Client: The target is thioredoxin from a Deltaproteobacteria bacterium.

Target sequence: MKKKTVLLVMLLTIMSFTFSNQTSLSQPLLDKRFPKDIAQSPLPKLLDFGAGTCIPCKAMAPILKELAEEYKGRVEIRIIEVYQEKELTRINGIRLIPTQIFFDSKNKEVFRHQGFMDKEEIKKVFDKMRVK

Starting minibinder: DDDYEEDFKLLAYFDYKVENYAKNPEDVEKIYLETLRKARDKSPEFREIIKKQYLQDVLSFLN

Predicted complex (target, then binder):
Amino acid sequence: MKKKTVLLVMLLTIMSFTFSNQTSLSQPLLDKRFPKDIAQSPLPKLLDFGAGTCIPCKAMAPILKELAEEYKGRVEIRIIEVYQEKELTRINGIRLIPTQIFFDSKNKEVFRHQGFMDKEEIKKVFDKMRVK
Amino acid sequence: DDDYEEDFKLLAYFDYKVENYAKNPEDVEKIYLETLRKARDKSPEFREIIKKQYLQDVLSFLN
């Protein structure tokens, strides 16, 4: 009687332990929303989804180049070529280009904009995110 | 997934044609109407995306 009860409790605890280990011990996988070179960066991120054949997307490129220099070491800024980077484009749910997506230092999407976005508009978003 | 990729191919067609052949907003409109004919069996949501892309390109000429 007591031996069967102890065995049942031990089996239940063993099953609970192994189940918890399987589900709770998974390391976070590399976040597929980001290019590999910045996926583990602790910095806030700006992704601009565009294409070299898209007129308003081409207008974004010099702005983002200037901002990448100005915010070096403070924000990760990347231009994503949507016709080449199809998986990144799909995972981020891009339907219209250009599209800018802003992520905080915890990789939470905090803002998204569709269309051309000028330098001052981008800097206002960085200020609201308290980018240092 | 296949629909998403085909939709983006049609956007790529539109972008390419506008960049290489459009000299004014009227040319952009002609290319837009051509693209809509290719998209007639696509969802209303996708046709609205094409329209938004068209409007951005027209505004780029008026800037």
């Amino acid at each position: 009687m007591k031996k069967k009860t102890v065995l049942l409790v031990m089996l239940l605890t063993i099953m609970s332990f192994t189940f918890s280990n399987q589900t709770s011990l998974s390391q976070p996988l590399l976040d597929k929303r980001f290019p590999k070179d910045i996926a583990q960066s602790p910095l806030p991120k700006l992704l601009d989804f565009g294409a070299g054949t898209c007129i308003p997307c081409k207008a974004m490129a010099p702005i983002l180049k200037e901002l990448a220099e100005e915010y070096k070491g403070r924000v990760e800024i990347r231009i994503i070529e949507v016709y080449q980077e199809k998986e990144l484009t799909r995972i981020n749910g891009i339907r219209l280009i250009p599209t800018q997506i802003f992520f905080d230092s915890k990789n939470k999407e905090v803002f998204r904009h569709q269309g051309f976005m000028d330098k001052e508009e981008i800097k206002k978003v960085f200020d609201k995110m308290r980018v240092k | 997934d296949d629909d998403y990729e085909e939709d983006f191919k049609l956007l790529a067609y539109f972008d390419y044609k506008v960049e290489n052949y459009a000299k004014n907003p009227e040319d952009v409109e002609k290319i837009y109407l051509e693209t809509l004919r290719k998209a007639r069996d696509k969802s209303p949501e996708f046709r609205e995306i094409i329209k938004k892309q068209y409007l951005q390109d027209v505004l780029s000429f008026l800037n």

All structures and binding outcomes here are computational estimates, not measurements.

What does E5W/Q53M do to the binder?

Consultant: It ranks about the same, so the parent sequence stays. W5 settles against target K86 and T89, while M53 trades a hydrogen bond to the target's I97 backbone for contact with L96. Binder D15 also loses its hydrogen bond to target Y83. Gains and losses may cancel.

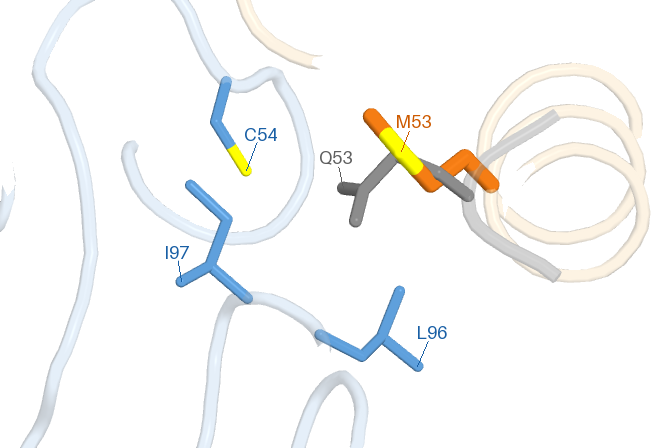
Q53M is shown with the old side chain gray, the new one orange, and target C54, L96 and I97 blue. The close-ups each come from a single predicted structure, whose polar contacts are dashed; only those that persist from model to model count as bonds in the text.

Client: And I49F/Q53I?

Consultant: Computed binding goes down sharply, and no reliable complex emerges. In the parent, I49 rests on target R95 and L96, and Q53 bonds to target I97. Phenylalanine may crowd its site, and isoleucine's side chain cannot hydrogen-bond.

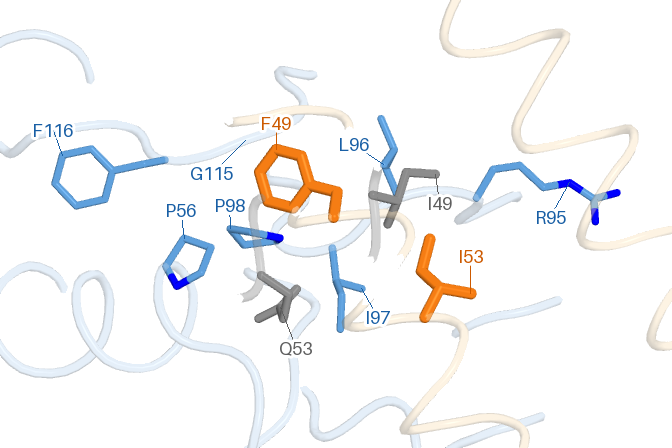
I49F/Q53I appears with target R95, L96 and I97.

Client: How does Y4R/E19R fare?

Consultant: It ranks far lower, with its placement uncertain. Y4 normally hydrogen-bonds to the target backbone at T89 and I94, beside R90 and R95, while E19 pairs with target K58. Both arginines plausibly meet repelling positive charges.

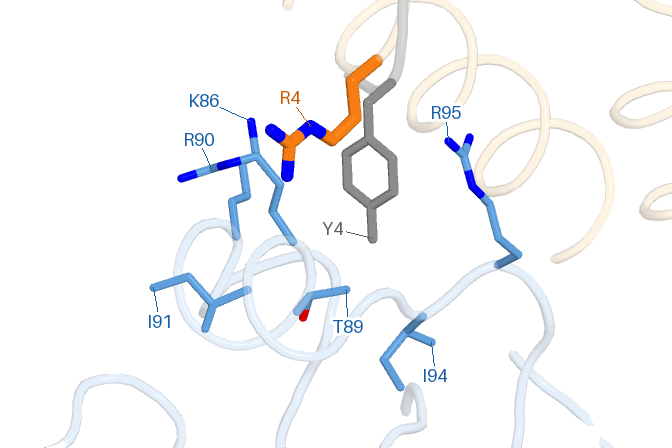
Y4R is overlaid on the parent pose near target T89, R90, I94 and R95.

Client: What about E19L/Q53E?

Consultant: This design underperforms in silico and has no dependable pose. Leucine cannot keep the salt bridge to target K58, though either mutation could be responsible.

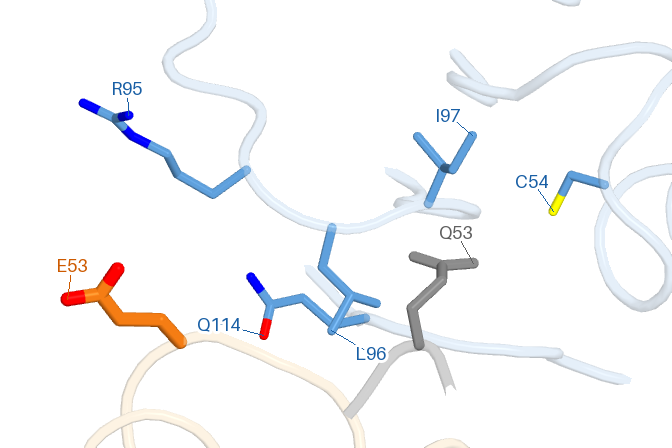
Q53E is superimposed on the parent pose beside target L96 and I97.

Client: And E19S/Q53H?

Consultant: It is predicted to bind worse. Its contacts are unclear, but serine removes the charge facing target K58, and histidine may fit differently against target I97.

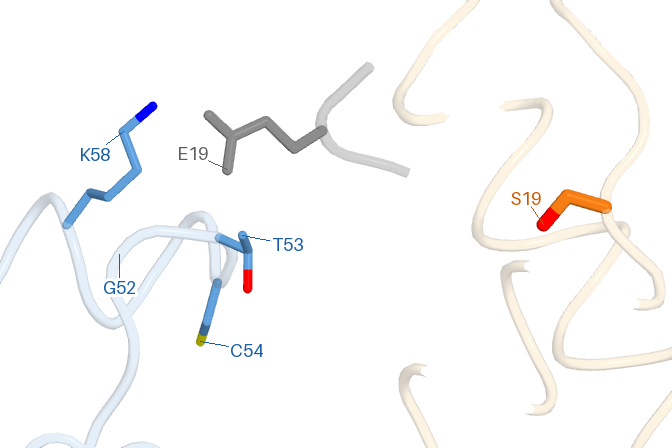
E19S is laid onto the parent pose near target T53 and K58.

Client: What happens with F8M/S60F?

Consultant: Computed binding goes up greatly, and this becomes the parent sequence. On the binder's third helix, S60 touches only target I55, whereas F60 spans I55, P56, A59 and F116. On the first helix, M8 keeps target V82 and Y83 but gives up T89 and I94. Covering the hydrophobic patch with an aromatic ring likely helps, although the mutations are not separated.

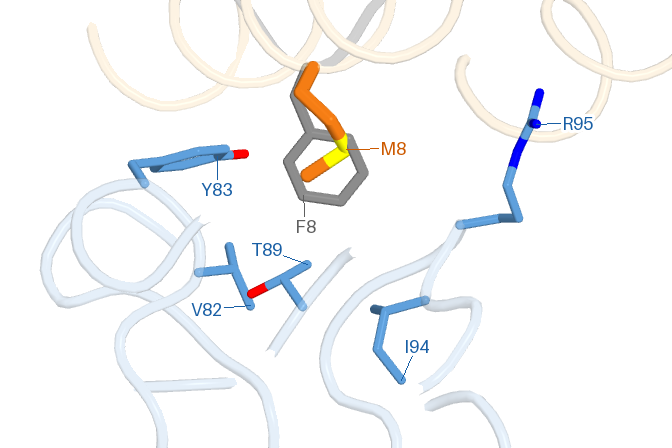
F8M is shown among target V82, Y83, T89 and I94.

Client: How about K17Q/F46Y?

Consultant: It outperforms the parent in silico, and both mutations carry forward. Position 17 makes no lasting target contact, and either ring at 46 only grazes target R95. Binder L11 gains contact with target I97 while binder I49 loses target L96, which leaves the improvement without a clear explanation.

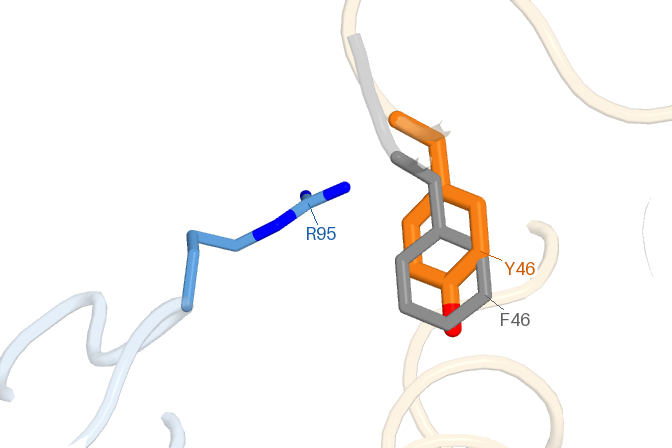
F46Y appears beside target R95.

Client: And D7W/F60H?

Consultant: That ranks lower. W7 replaces a salt bridge to target R95 with packing and a backbone hydrogen bond, and the more polar H60 loses target A59. Binder D1 also loses its pairing with target R90. Reduced charge pairing and poorer hydrophobic cover may both matter.

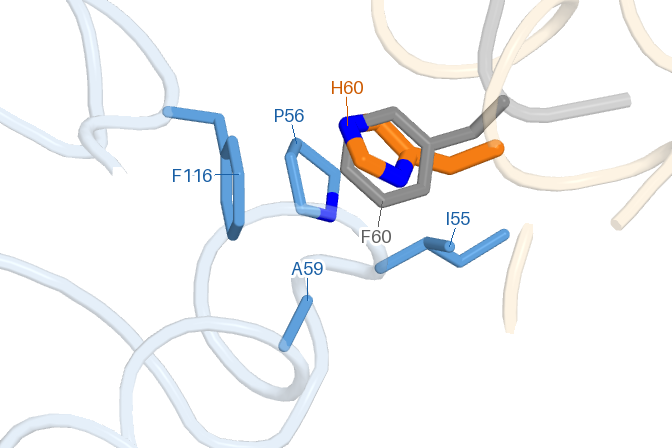
F60H faces target I55, P56, A59 and F116.

Client: What does Y46P/D57R give?

Consultant: Much worse predicted binding, with no trustworthy pose. The original residues only brush target R95 and P56, respectively, so contacts explain little. Proline may disrupt the third helix.

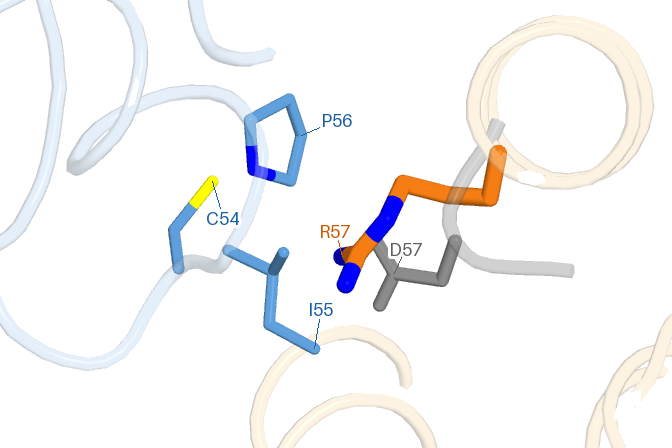
D57R is drawn with target C54, I55 and P56.

Client: And L11M/Y16K?

Consultant: It underperforms badly in silico and cannot be placed reliably. In the parent, L11 lies against target I97 and Y16 skims target T53. Methionine may fit less snugly, or lysine may be unwelcome near this positively charged surface.

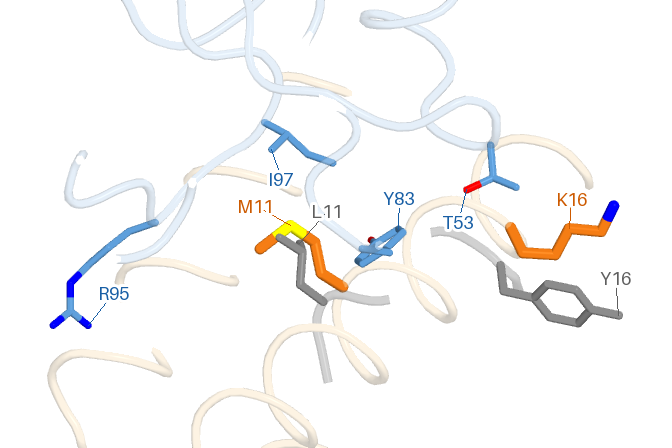
L11M/Y16K appears with target T53, Y83, R95 and I97.

Client: How does E6K/L59K do?

Consultant: It is predicted to bind better and becomes the parent sequence. Neither position holds a target contact before or after, so the effect may be indirect. Binder D2 replaces D1 opposite target R90, I49 regains target L96, and M8 loses target Y83.

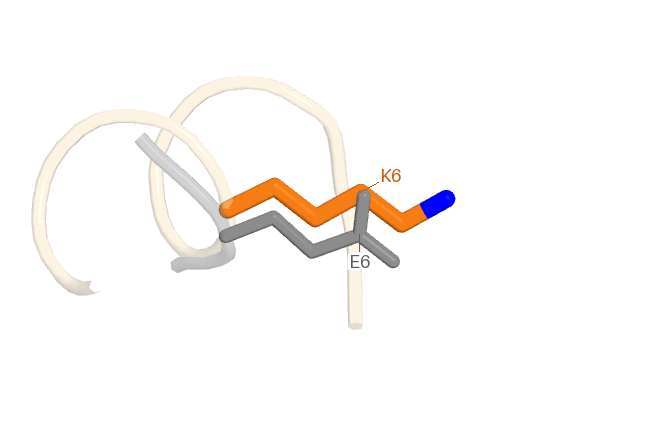
E6K is shown with no target residue close enough to draw.

Client: What about E5D/D57Y?

Consultant: Computed binding goes down steeply. Both positions go from glancing to closer contact, D5 pairing with target R90 and Y57 lying on target I55 and P56. However, binder D2, L11 and D15 lose contacts with target R90, I97 and T53, respectively. The new interactions may come at the expense of existing ones.

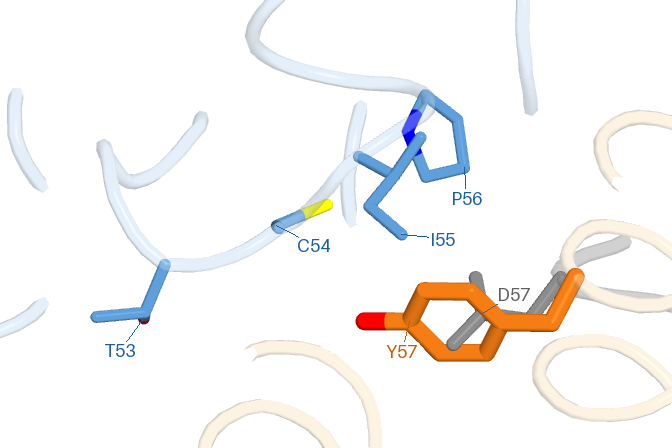
D57Y sits beside target T53, C54, I55 and P56.

Client: And D7E/Y16K?

Consultant: This design ranks far lower. E7 keeps the negative charge but loses the salt bridge to target R95, suggesting that length matters. K16, like tyrosine, hardly reaches target T53. Binder D2's salt bridge to target R90 and binder Q56's hydrogen bond to target I97 also disappear.

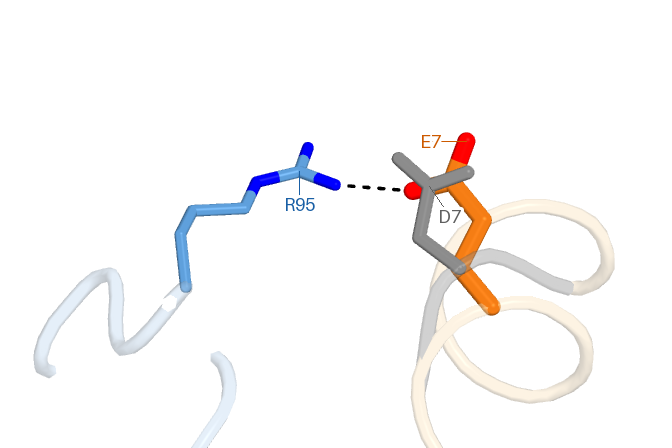
D7E is shown next to target R95.

Client: What comes of Y16K/D57Y?

Consultant: It underperforms in silico. K16 stays marginal, and Y57 again adds packing on target I55 and P56. Meanwhile, binder L11 and Q53 lose packing on target I97, and D15 leaves target T53. Similar losses in both D57Y designs hint that tyrosine shifts the fit.

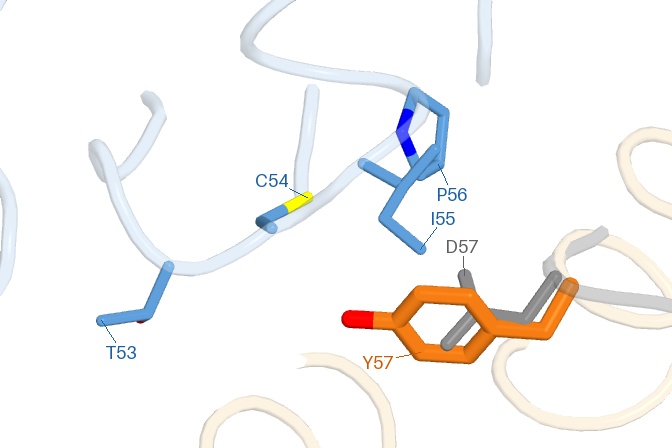
D57Y appears with target T53, C54, I55 and P56.

Client: And A12G/Y16K?

Consultant: It is predicted to bind much worse, with no settled pose. Glycine removes the methyl group resting on target Y83 and may loosen the first helix. Y16K recurs in losing designs, but never alone, so its share is uncertain.

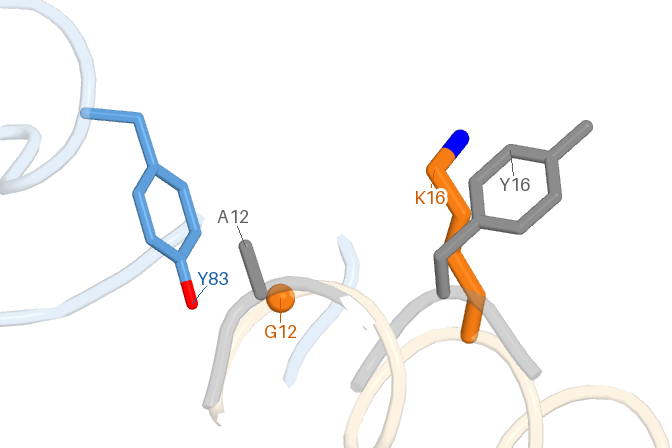
A12G/Y16K is drawn with target Y83.

Client: How about K52L/F61I?

Consultant: Computed binding is essentially unchanged, and the parent stays. L52 still meets target L96, and I61 still meets target I55, so other nonpolar groups seem able to supply these contacts.

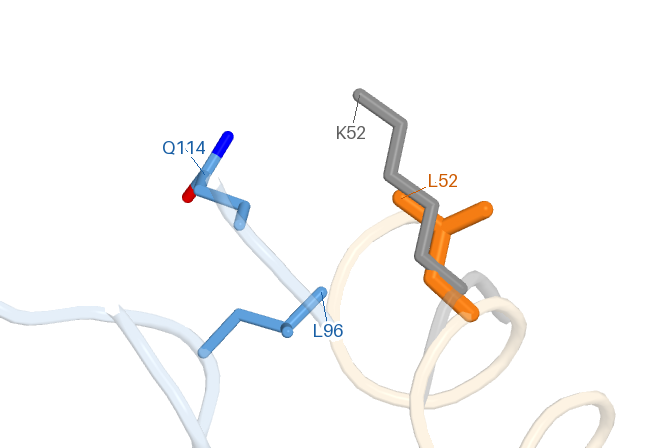
K52L lies near target L96 and Q114.

Client: What does E45Q/F60L do?

Consultant: It ranks lower. Neutral Q45 loses a salt bridge to target R95, and binder D2 loses its own to target R90. L60 keeps target I55 and P56 but misses A59 and F116. As with histidine, reduced coverage may contribute.

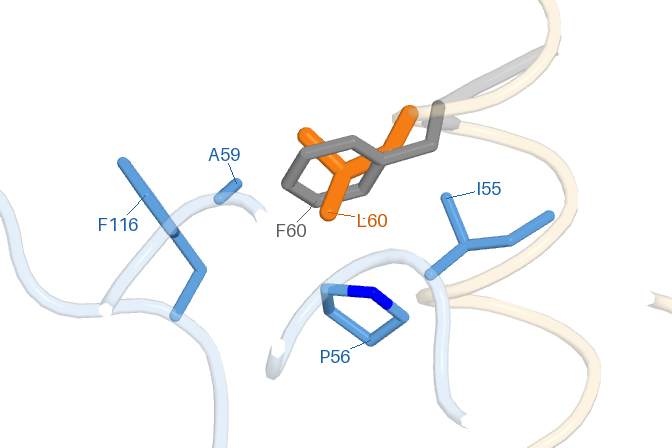
F60L faces target I55, P56, A59 and F116.

Client: And E19R/Q53E?

Consultant: It underperforms heavily in silico. R19 replaces the salt bridge to target K58 with a nearby like charge, whereas E53 retains glutamine's contacts with target I97. Repulsion is the likelier cause, although binder L11 also loses target I97.

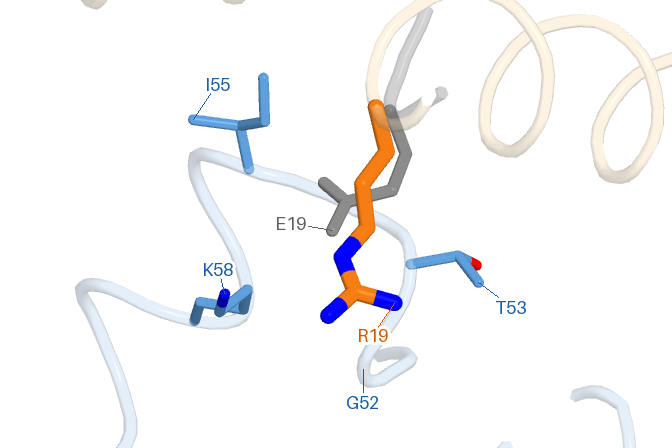
E19R is shown near target T53 and K58.

Client: What about M8A/D57A?

Consultant: Computed binding goes far down, leaving no convincing pose. In the parent, M8 reaches target V82, while D57 only skirts target P56. Alanine at 8 may leave a gap, but neither mutation is isolated.

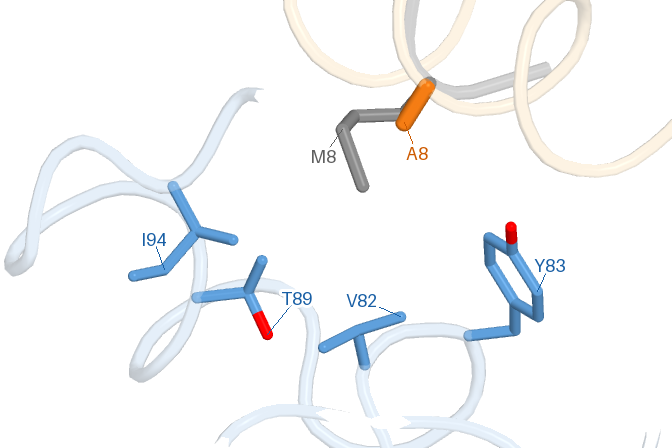
M8A is overlaid on the parent pose beside target V82, Y83, T89 and I94.

Client: Which design is best overall?

Consultant: The one carrying E6K/F8M/K17Q/F46Y/L59K/S60F, which is predicted to bind far better than the start.

Its sequence: DDDYEKDMKLLAYFDYQVENYAKNPEDVEKIYLETLRKARDKSPEYREIIKKQYLQDVKFFLN

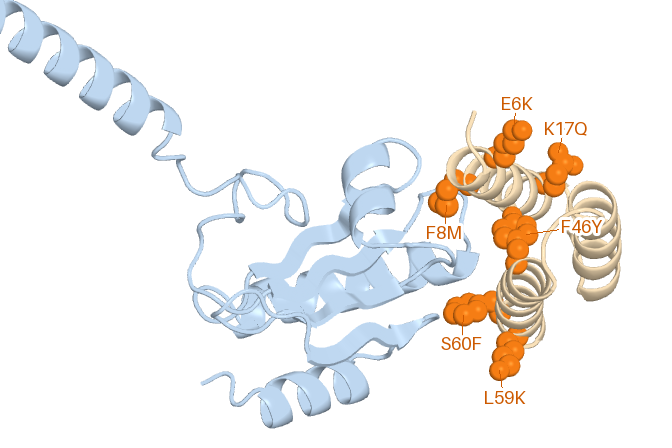
The whole complex shows the target in pale blue and the binder in pale orange, with mutated side chains as orange spheres.

Client: What does this target want from a binder?

Consultant: The predictions favor hydrophobic packing supported by well-placed acids. On the third helix, F60 covers target I55, P56, A59 and F116, and I49 lies on target R95 and L96. On the first, M8, L11 and small A12 meet target V82, I97 and Y83, respectively. Among the acids, D2 pairs with target R90, D7 and E45 with target R95, and E19 with target K58.

Polar side chains add hydrogen bonds: Y4 to the target backbone at T89 and I94, D15 to target Y83, and Q53 and Q56 to the target's I97 backbone. Those from D15 and Q53 appear expendable in one design, and binder positions 52 and 61 tolerate aliphatic replacements.

Since the mutations come in pairs, single-position lessons remain inferences. Still, the predictions favor keeping F60, D7, E19 and Y16, and avoiding arginine at 4 or 19, alanine at 8, tyrosine at 57, and glycine or proline within the contacting helices.